# Design review of an antibody Fv against a DUF5062 family protein

The site on this DUF5062 family protein from Photobacterium damselae poses a mixed chemical problem. Its helices and loops set charged side chains, mostly glutamates, among aliphatic and aromatic ones, so a binder must cover nonpolar surface without stranding polar groups away from water. All structures here were computed, and every binding outcome was a prediction from the modelled interface, not a measurement.

Target sequence: MNKMKNEAKLIKKALELGFSYAKQQGYGDLDKSVPANYRVEIIYRMLVECKQITPLAVDQEDSIHMKHKLAIWISRLLPPEHELLQ

Starting Fv: VH: QVQLVQSGAEVKKPGSSVKVSCKASGGNFETAVTSWVRQAPGQGLEYLGYIYPRRGEIRYNQKFKGRVTITADKSTSTAYMELSSLRSEDTAVYYCARYLEISKGGPIGFYWGQGTMVTVSS VL: DVVMTQSPLSLPVTLGQPASISCRSSQSLVNKGGNQFLYWFQQRPGQSPRRLIYKVSNRDSGVPDRFSGSGSGTDFTLKISRVEAEDVGVYYCMQALQFPLTFGQGTKLEIK

In silico complex, binder last:
Amino acid sequence: MNKMKNEAKLIKKALELGFSYAKQQGYGDLDKSVPANYRVEIIYRMLVECKQITPLAVDQEDSIHMKHKLAIWISRLLPPEHELLQ
Amino acid sequence: QVQLVQSGAEVKKPGSSVKVSCKASGGNFETAVTSWVRQAPGQGLEYLGYIYPRRGEIRYNQKFKGRVTITADKSTSTAYMELSSLRSEDTAVYYCARYLEISKGGPIGFYWGQGTMVTVSS
Amino acid sequence: DVVMTQSPLSLPVTLGQPASISCRSSQSLVNKGGNQFLYWFQQRPGQSPRRLIYKVSNRDSGVPDRFSGSGSGTDFTLKISRVEAEDVGVYYCMQALQFPLTFGQGTKLEIK
């Protein structure tokens, strides 16, 4: 697995938009209900449930691969010229 | 939006079995937990067990002493609960419920089907 | 099994007045991460249960802000600040710390 440039910042953006999207989808304010160390997993599982991303292989369902999956997801929503994609 | 649609009401004789279906529409069937809960008339809620299809994980409440079997068919997005050796005390509404399990962080998105009335009488 | 005990089991309330429902667990519902595995459900007459509150105090989408949850450890409370006619039904607490998931006996809220 190759990390993306600016992956940490992409993940942060993905979480922000992901929690907003979760609220829109009827999950409430998930960011208020979970410790920080679960936030990546919650957004990952919600996006899989909402068919926004495909699930990871069972043997790859760990924090590192989930973070990368979120980074890919948000990168597809940003304009190609966005500073995080440079 | 996930919707859970259960099979219709059933009338059964004591000693027989019943199999209730729960079809999920929307959502990703195999990456969510489907659980079963029943409610006898005028009574509270009782948890039967769950299935997590992606990992083949199944657990049963030991109260039912092996009379309950939970299965899933990924191709139809349908979970099943079968209760055998039925008794009059098994008369209840049987619900399926769906949630996402966060690694020991607990269920999120706990949604219920409409319920299936199972009546056990001679 | 974790035993969940609700009180009162019957709660007649005048419209517009507050209501409070207590839920006690036979053991702490807090894990090492500080999560508390206490949930509240509402079941209106003739309907399936619906989630109101997750992890003690977080309202589900579409739940009016007159509903609030509080508590910690083994003692939890659901409050309705001003009861409306649509609030009639049975309220259940549930723990999700240990299998099997277990529910309180239910509190029937009625308008008197």
């Amino acid at each position: 697995m190759n990390k993306m440039k600016n992956e940490a910042k992409l993940i942060k953006k993905a979480l922000e938009l992901g929690f907003s999207y979760a609220k829109q989808q009827g999950y409430g304010d998930l960011d208020k209900s979970v410790p920080a160390n679960y936030r990546v997993e919650i957004i990952y599982r919600m996006l899989v449930e909402c068919k926004q991303i495909t699930p990871l292989a069972v043997d790859q369902e760990d924090s590192i691969h989930m973070k990368h999956k979120l980074a890919i997801w948000i990168s597809r929503l940003l304009p190609p010229e966005h500073e995080l994609l440079q | 939006q996930v919707q859970l649609v259960q099979s219709g009401a059933e009338v059964k004789k004591p000693g027989s079995s019943v199999k209730v279906s729960c079809k999920a529409s929307g959502g990703n069937f195999e990456t969510a937990v489907t659980s079963w809960v029943r409610q006898a008339p005028g009574q509270g809620l009782e948890y039967l067990g769950y299935i997590y299809p992606r990992r083949g994980e199944i657990r049963y409440n030991q109260k039912f002493k092996g009379r309950v079997t939970i299965t899933a068919d990924k191709s139809t997005s349908t979970a099943y609960m079968e209760l055998s050796s039925l008794r009059s005390e098994d008369t209840a509404v049987y619900y399926c419920a769906r949630y996402l399990e966060i690694s020991k962080g607990g269920p999120i998105g706990f949604y219920w089907g409409q319920g299936t009335m199972v009546t056990v009488s001679s | 099994d974790v035993v969940m005990t609700q009180s009162p089991l019957s709660l007649p309330v005048t419209l517009g007045q507050p209501a409070s429902i207590s839920c006690r667990s036979s053991q702490s519902l807090v894990n090492k991460g500080g999560n508390q595995f206490l949930y509240w459900f509402q079941q209106r007459p003739g309907q399936s249960p619906r989630r109101l509150i997750y992890k003690v105090s977080n309202r589900d989408s579409g739940v009016p802000d007159r509903f609030s949850g509080s508590g910690s450890g083994t003692d939890f409370t659901l409050k309705i600040s001003r009861v409306e006619a649509e609030d009639v039904g049975v309220y259940y607490c549930m723990q999700a710390l240990q299998f099997p998931l277990t529910f309180g006996q239910g509190t029937k809220l009625e308008i008197k």

Numbering ran sequentially along each chain. Antibody residues are marked heavy-chain or light-chain. In the starting model, CDR-H3 lay against the target's helical residues Tyr38 to Glu49, CDR-H1 met target Val48 and Pro55, and CDR-H2 reached the target loop bearing Val58 and Glu61. Each mutant was built from and compared with the incumbent, the best design up to that point.

1. Histidine in place of heavy-chain Arg55 was predicted to impair binding severely. The CDR-H2 arginine had rested against target Val58 and formed a salt bridge with Glu61, whereas the mutant could not be placed reliably. Histidine, shorter and mostly uncharged, probably could not sustain that ion pair.

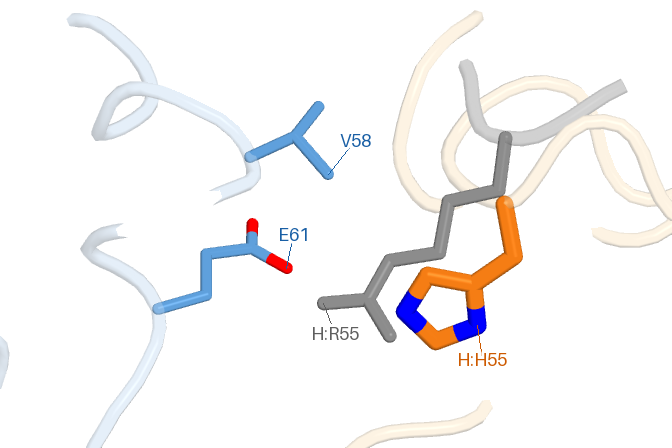
Histidine (orange) in place of heavy-chain Arg55 (gray), overlaid on the earlier pose, with target Val58 and Glu61 in blue. Here and below, any dashes link polar atoms that lie close in one sampled model; the discussion ignores those that don't recur across predictions.

2. With isoleucine in place of both heavy-chain Arg54 and Ser103, the modelled interface deteriorated sharply. The arginine had contacted target Pro55 and Val58 and hydrogen-bonded to the Leu56 backbone, while the serine had bonded to target Glu41. No dependable pose emerged. Losing polar side chains may have mattered, but neither mutation was tested alone.

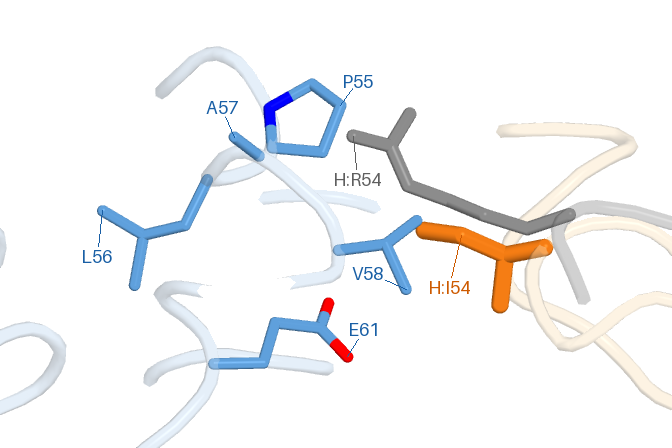
Isoleucine in place of heavy-chain Arg54, overlaid on the earlier pose beside target Pro55 to Val58 and Glu61.

3. Lysine in place of heavy-chain Gly27, together with tyrosine in place of heavy-chain Ile102, was predicted to destabilize the complex greatly. The CDR-H1 glycine had only grazed target Glu49 and Lys51, but the CDR-H3 isoleucine had nestled among target Tyr38, Glu41, Ile42 and Arg45. Either larger side chain could have caused crowding, although the mutant's geometry was too uncertain to tell.

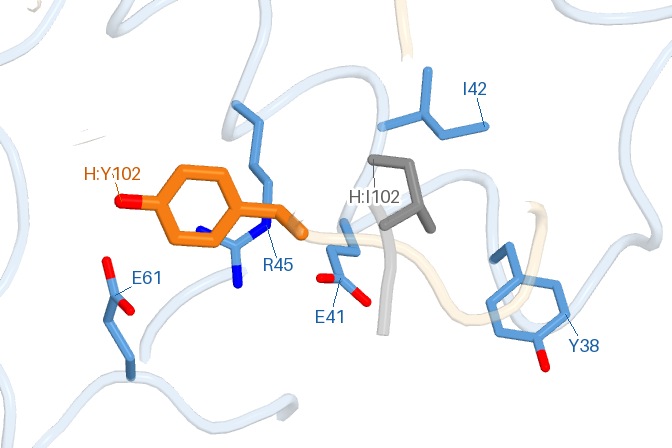
Tyrosine in place of heavy-chain Ile102, overlaid on the earlier pose near target Tyr38, Glu41, Ile42 and Arg45.

4. A mutant with alanine in place of heavy-chain Asn28 and valine in place of heavy-chain Ile102 was predicted to be strongly deleterious. The asparagine had lain against target Val48 and bonded through its own backbone to Glu49. Both mutations shortened contacting side chains, suggesting lost packing, but no trustworthy pose was available to confirm this.

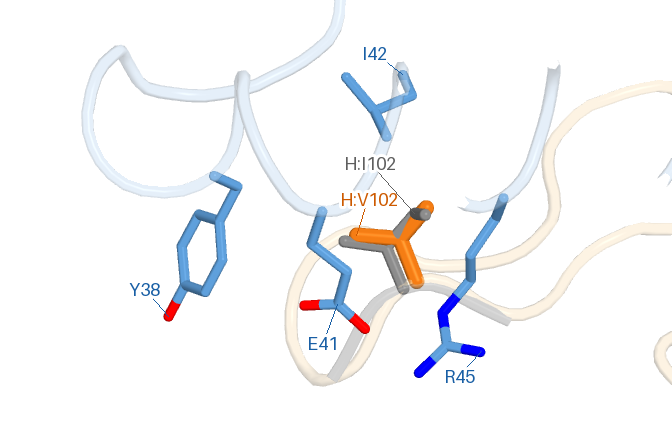
Valine in place of heavy-chain Ile102, with target Tyr38, Glu41, Ile42 and Arg45.

5. Phenylalanine in place of heavy-chain Gly27 was predicted to impair binding greatly. The mutant had no well-defined placement, and glycine's faint contacts with target Glu49 and Lys51 did not explain so large a loss. The loop may have needed glycine's small size or unusual backbone freedom.

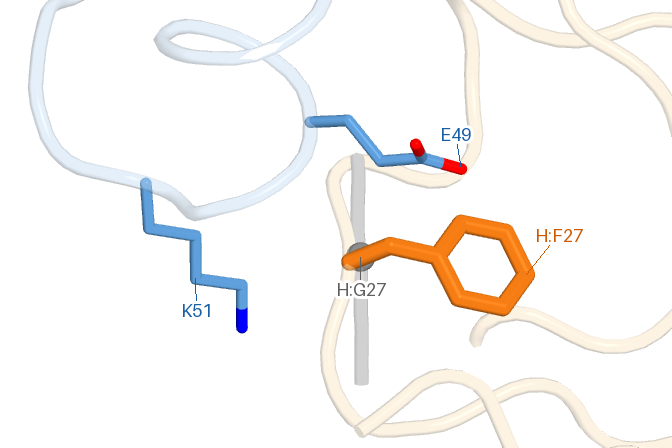
Phenylalanine in place of heavy-chain Gly27, with target Glu49 and Lys51.

6. Tyrosine in place of heavy-chain Arg54 and leucine in place of heavy-chain Ile108 were predicted to improve binding, and this mutant replaced the starting design as incumbent. The tyrosine kept the contacts with target Val58 and the Leu56 backbone, gave up Pro55, and added hydrogen bonds to the Ala57 backbone and to Glu61, against which it also packed. The leucine merely brushed target Leu30 and Ile42. Elsewhere, heavy-chain Gln1 gained a bond to the target Gln25 backbone, while light-chain Asn35 lost its packing against target Pro35 and light-chain Tyr54 withdrew from target Tyr27 and Leu30. A ring bearing a hydroxyl plausibly suited the target loop's blend of nonpolar surface and exposed backbone, though the pairing left the credit unresolved.

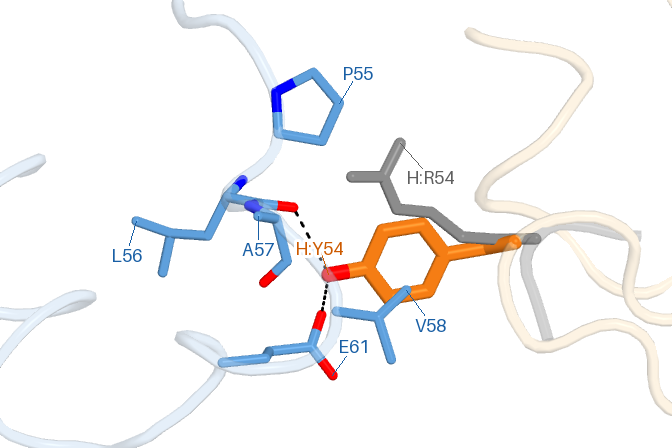
Tyrosine in place of heavy-chain Arg54, with target Pro55 to Val58 and Glu61.

7. Tyrosine in place of both heavy-chain Arg55 and Arg98 was predicted to destabilize the complex severely. These arginines had formed salt bridges with target Glu61 and Glu49, respectively, and the mutant yielded no credible pose. Removing both positive partners from an acidic surface was a likely cause.

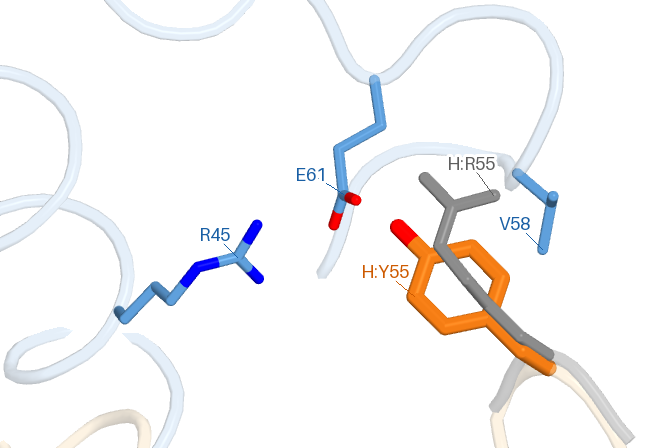
Tyrosine in place of heavy-chain Arg55, overlaid on the earlier pose near target Arg45, Val58 and Glu61.

8. Leucine in place of heavy-chain Glu101 was predicted to be neutral, so the incumbent stood. Both residues bonded to target Arg45 through their own backbone, which probably made the side chain's identity unimportant. The bond from heavy-chain Gln1 to target Gln25 disappeared without evident cost.

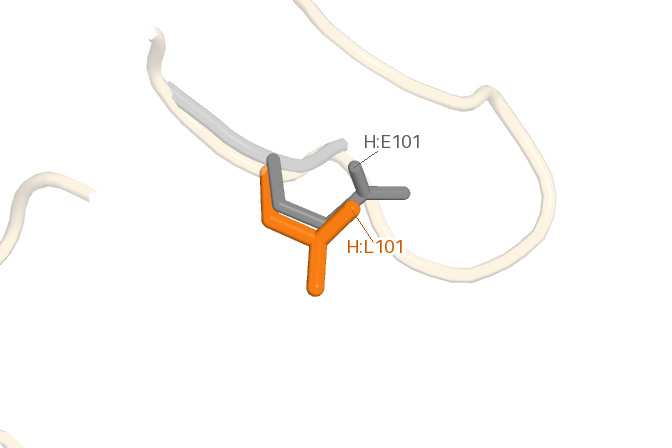
Leucine in place of heavy-chain Glu101, with no target residue close enough to draw.

9. Aspartate in place of heavy-chain Glu30 left predicted binding essentially unchanged and was not retained. Neither acid made lasting contact with the target from this CDR-H1 position. Heavy-chain Ile102 lost its packing against target Tyr38, apparently without consequence.

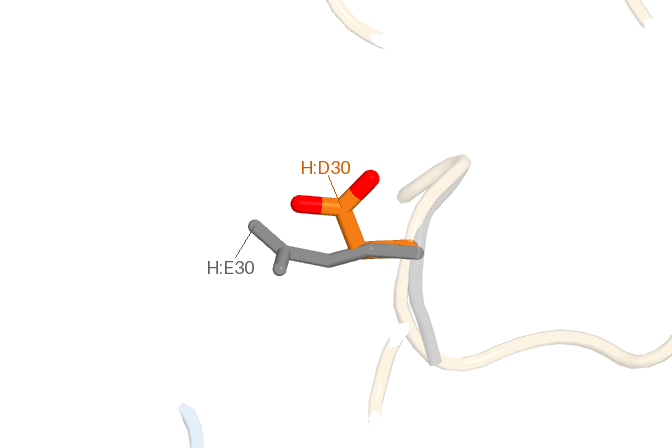
Aspartate in place of heavy-chain Glu30, with no target residue within drawing range.

10. Aspartate in place of light-chain Asn35 and glycine in place of light-chain Ser61 were together predicted to be neutral, and neither was kept. Before and after mutation, the first position skimmed target Pro35 and Tyr38, and the second skimmed the target loop around Gly26 and Gly28. Such marginal contacts presumably offered little to gain or lose.

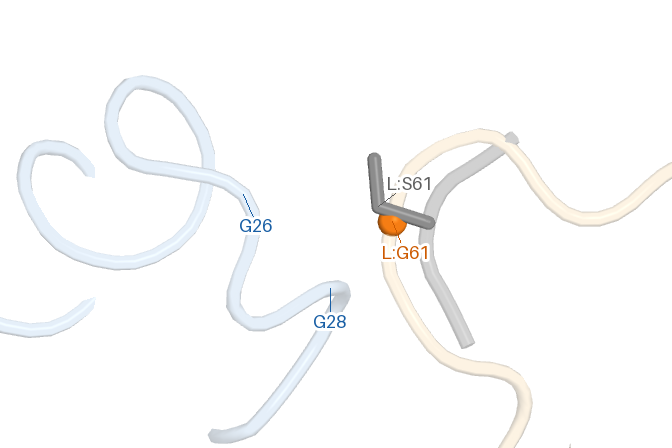
Glycine in place of light-chain Ser61, with target Gly26 and Gly28.

11. With glutamate in place of both heavy-chain Gly27 and Ile102, the modelled interface deteriorated greatly. In the incumbent, the glycine backbone bonded to target Lys51, and the isoleucine packed among target Tyr38, Glu41, Ile42 and Arg45. The mutant's position was indeterminate. Repulsion from target Glu41 and Glu49 may have compounded the loss of glycine and of nonpolar packing.

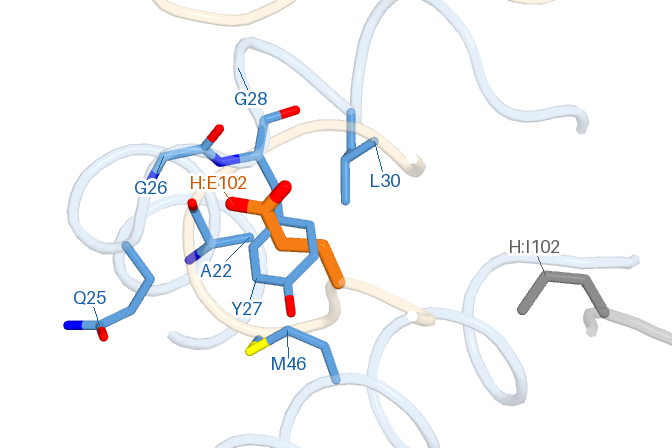
Glutamate in place of heavy-chain Ile102, overlaid on the earlier pose, with target residues including Gln25, Tyr27, Leu30 and Met46.

12. Lysine in place of heavy-chain Gly27, combined with asparagine in place of heavy-chain Arg98, was predicted to be highly deleterious. The original residues had supplied a backbone bond to target Lys51 and a salt bridge to Glu49. Neutral asparagine could not reproduce that ion pair, a plausible contributor, although no reliable structure emerged.

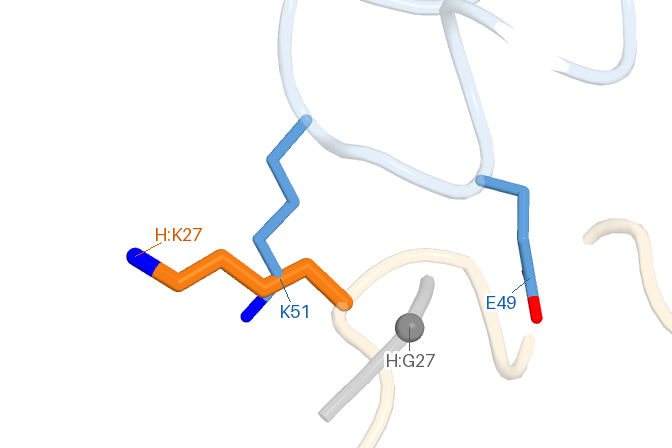
Lysine in place of heavy-chain Gly27, overlaid on the earlier pose near target Glu49 and Lys51.

13. On its own, lysine in place of heavy-chain Gly27 was predicted to impair binding. The Fv adopted a different pose, in which the backbone bond to target Lys51 was gone and the new lysine found no stable partner. This again suggested a need for glycine. The loss was milder than in the preceding mutant, implying that replacing heavy-chain Arg98 had done additional harm.

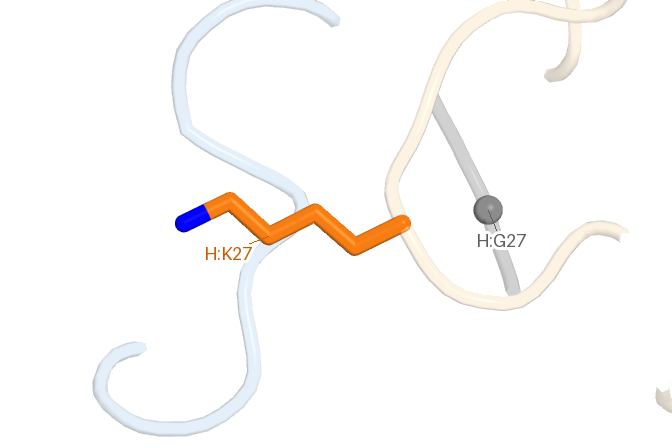
Lysine in place of heavy-chain Gly27, with the earlier binder laid onto the new pose and no target residue close enough to draw.

14. Arginine in place of heavy-chain Ser103 was predicted to stabilize the complex, making this mutant the incumbent. The position kept its backbone bond to target Glu41 but lost serine's side-chain bond. Heavy-chain Tyr54 gained a bond to the target Val58 backbone, light-chain Asn35 settled against target Tyr38, and heavy-chain Gln1 released target Gln25. Positive charge may have complemented the acidic surface, but no new salt bridge appeared, and the local contacts did not explain the gain.

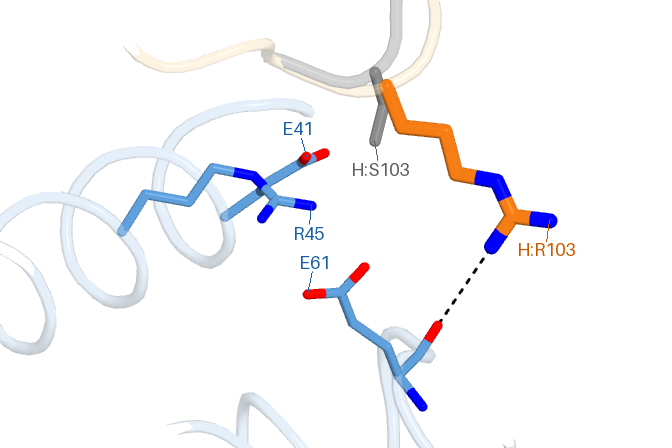
Arginine in place of heavy-chain Ser103, with target Glu41, Arg45 and Glu61.

15. Tyrosine in place of heavy-chain Gly105 and aspartate in place of light-chain Gly33 were predicted to be beneficial, and both were retained. The heavy-chain glycine had scarcely reached target Tyr38, whereas tyrosine covered Pro35, Tyr38 and Ile42. The aspartate hydrogen-bonded to target Tyr38 from a previously unengaged position. Heavy-chain Ile102 and Lys104 lost their contacts with target Tyr38, light-chain Asn58 left target Ser33, and heavy-chain Gln1 regained its bond to target Gln25. Burial of the nonpolar patch and the new polar contact could each have helped, but their shares were not separated.

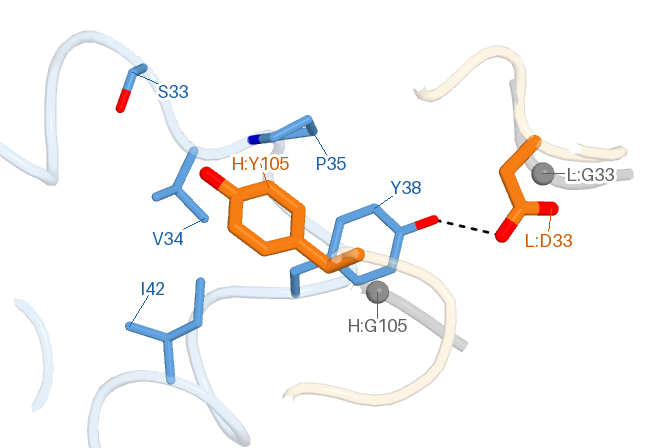
Tyrosine in place of heavy-chain Gly105 and aspartate in place of light-chain Gly33, with target residues including Pro35, Tyr38 and Ile42.

The best design overall was mutant 15, carrying heavy-chain Tyr54, Arg103, Tyr105 and Leu108 and light-chain Asp33. Its interface was modelled with confidence, and its predicted binding was far better than that of the starting Fv.

Final Fv: VH: QVQLVQSGAEVKKPGSSVKVSCKASGGNFETAVTSWVRQAPGQGLEYLGYIYPYRGEIRYNQKFKGRVTITADKSTSTAYMELSSLRSEDTAVYYCARYLEIRKYGPLGFYWGQGTMVTVSS VL: DVVMTQSPLSLPVTLGQPASISCRSSQSLVNKDGNQFLYWFQQRPGQSPRRLIYKVSNRDSGVPDRFSGSGSGTDFTLKISRVEAEDVGVYYCMQALQFPLTFGQGTKLEIK

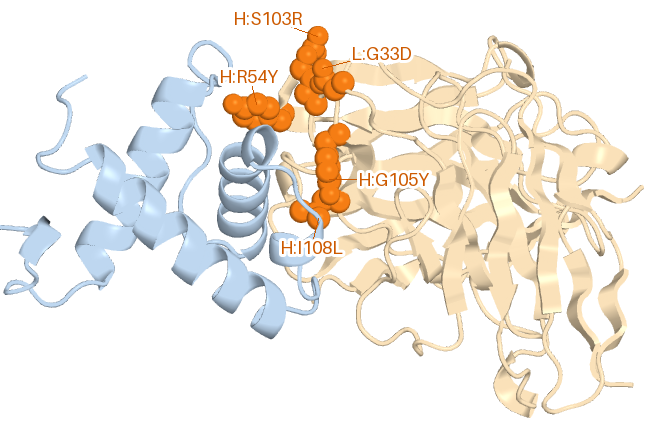
The final complex, with the target in pale blue, the binder in pale orange and the side chains that differ from the start as orange spheres.

Taken together, the predictions favored an interface carried mainly by the heavy chain. Heavy-chain Arg55 and Arg98 supplied long, positive side chains for target Glu61 and Glu49. Heavy-chain Leu100 and Ile102 provided aliphatic packing around target Arg45, while heavy-chain Asn28 and Thr31 covered target Val48. Arginine was preferred to serine at heavy-chain 103. Tyrosine was favored at heavy-chain 54, facing the target backbone from Leu56 to Val58, and at heavy-chain 105, over the patch around target Tyr38. Each tyrosine was supported only as part of a pair: the first with heavy-chain Leu108, which finally rested against target Tyr27 and Leu30, and the second with the hydrogen-bond acceptor light-chain Asp33.

Heavy-chain 30 and 101 and light-chain 35 and 61 tolerated the mutations tried. The predictions argued against replacing heavy-chain Gly27 or removing either salt-bridging arginine. They also favored keeping a medium-sized aliphatic side chain, isoleucine, at heavy-chain 102, although its smaller, aromatic and acidic replacements were all tested alongside other mutations.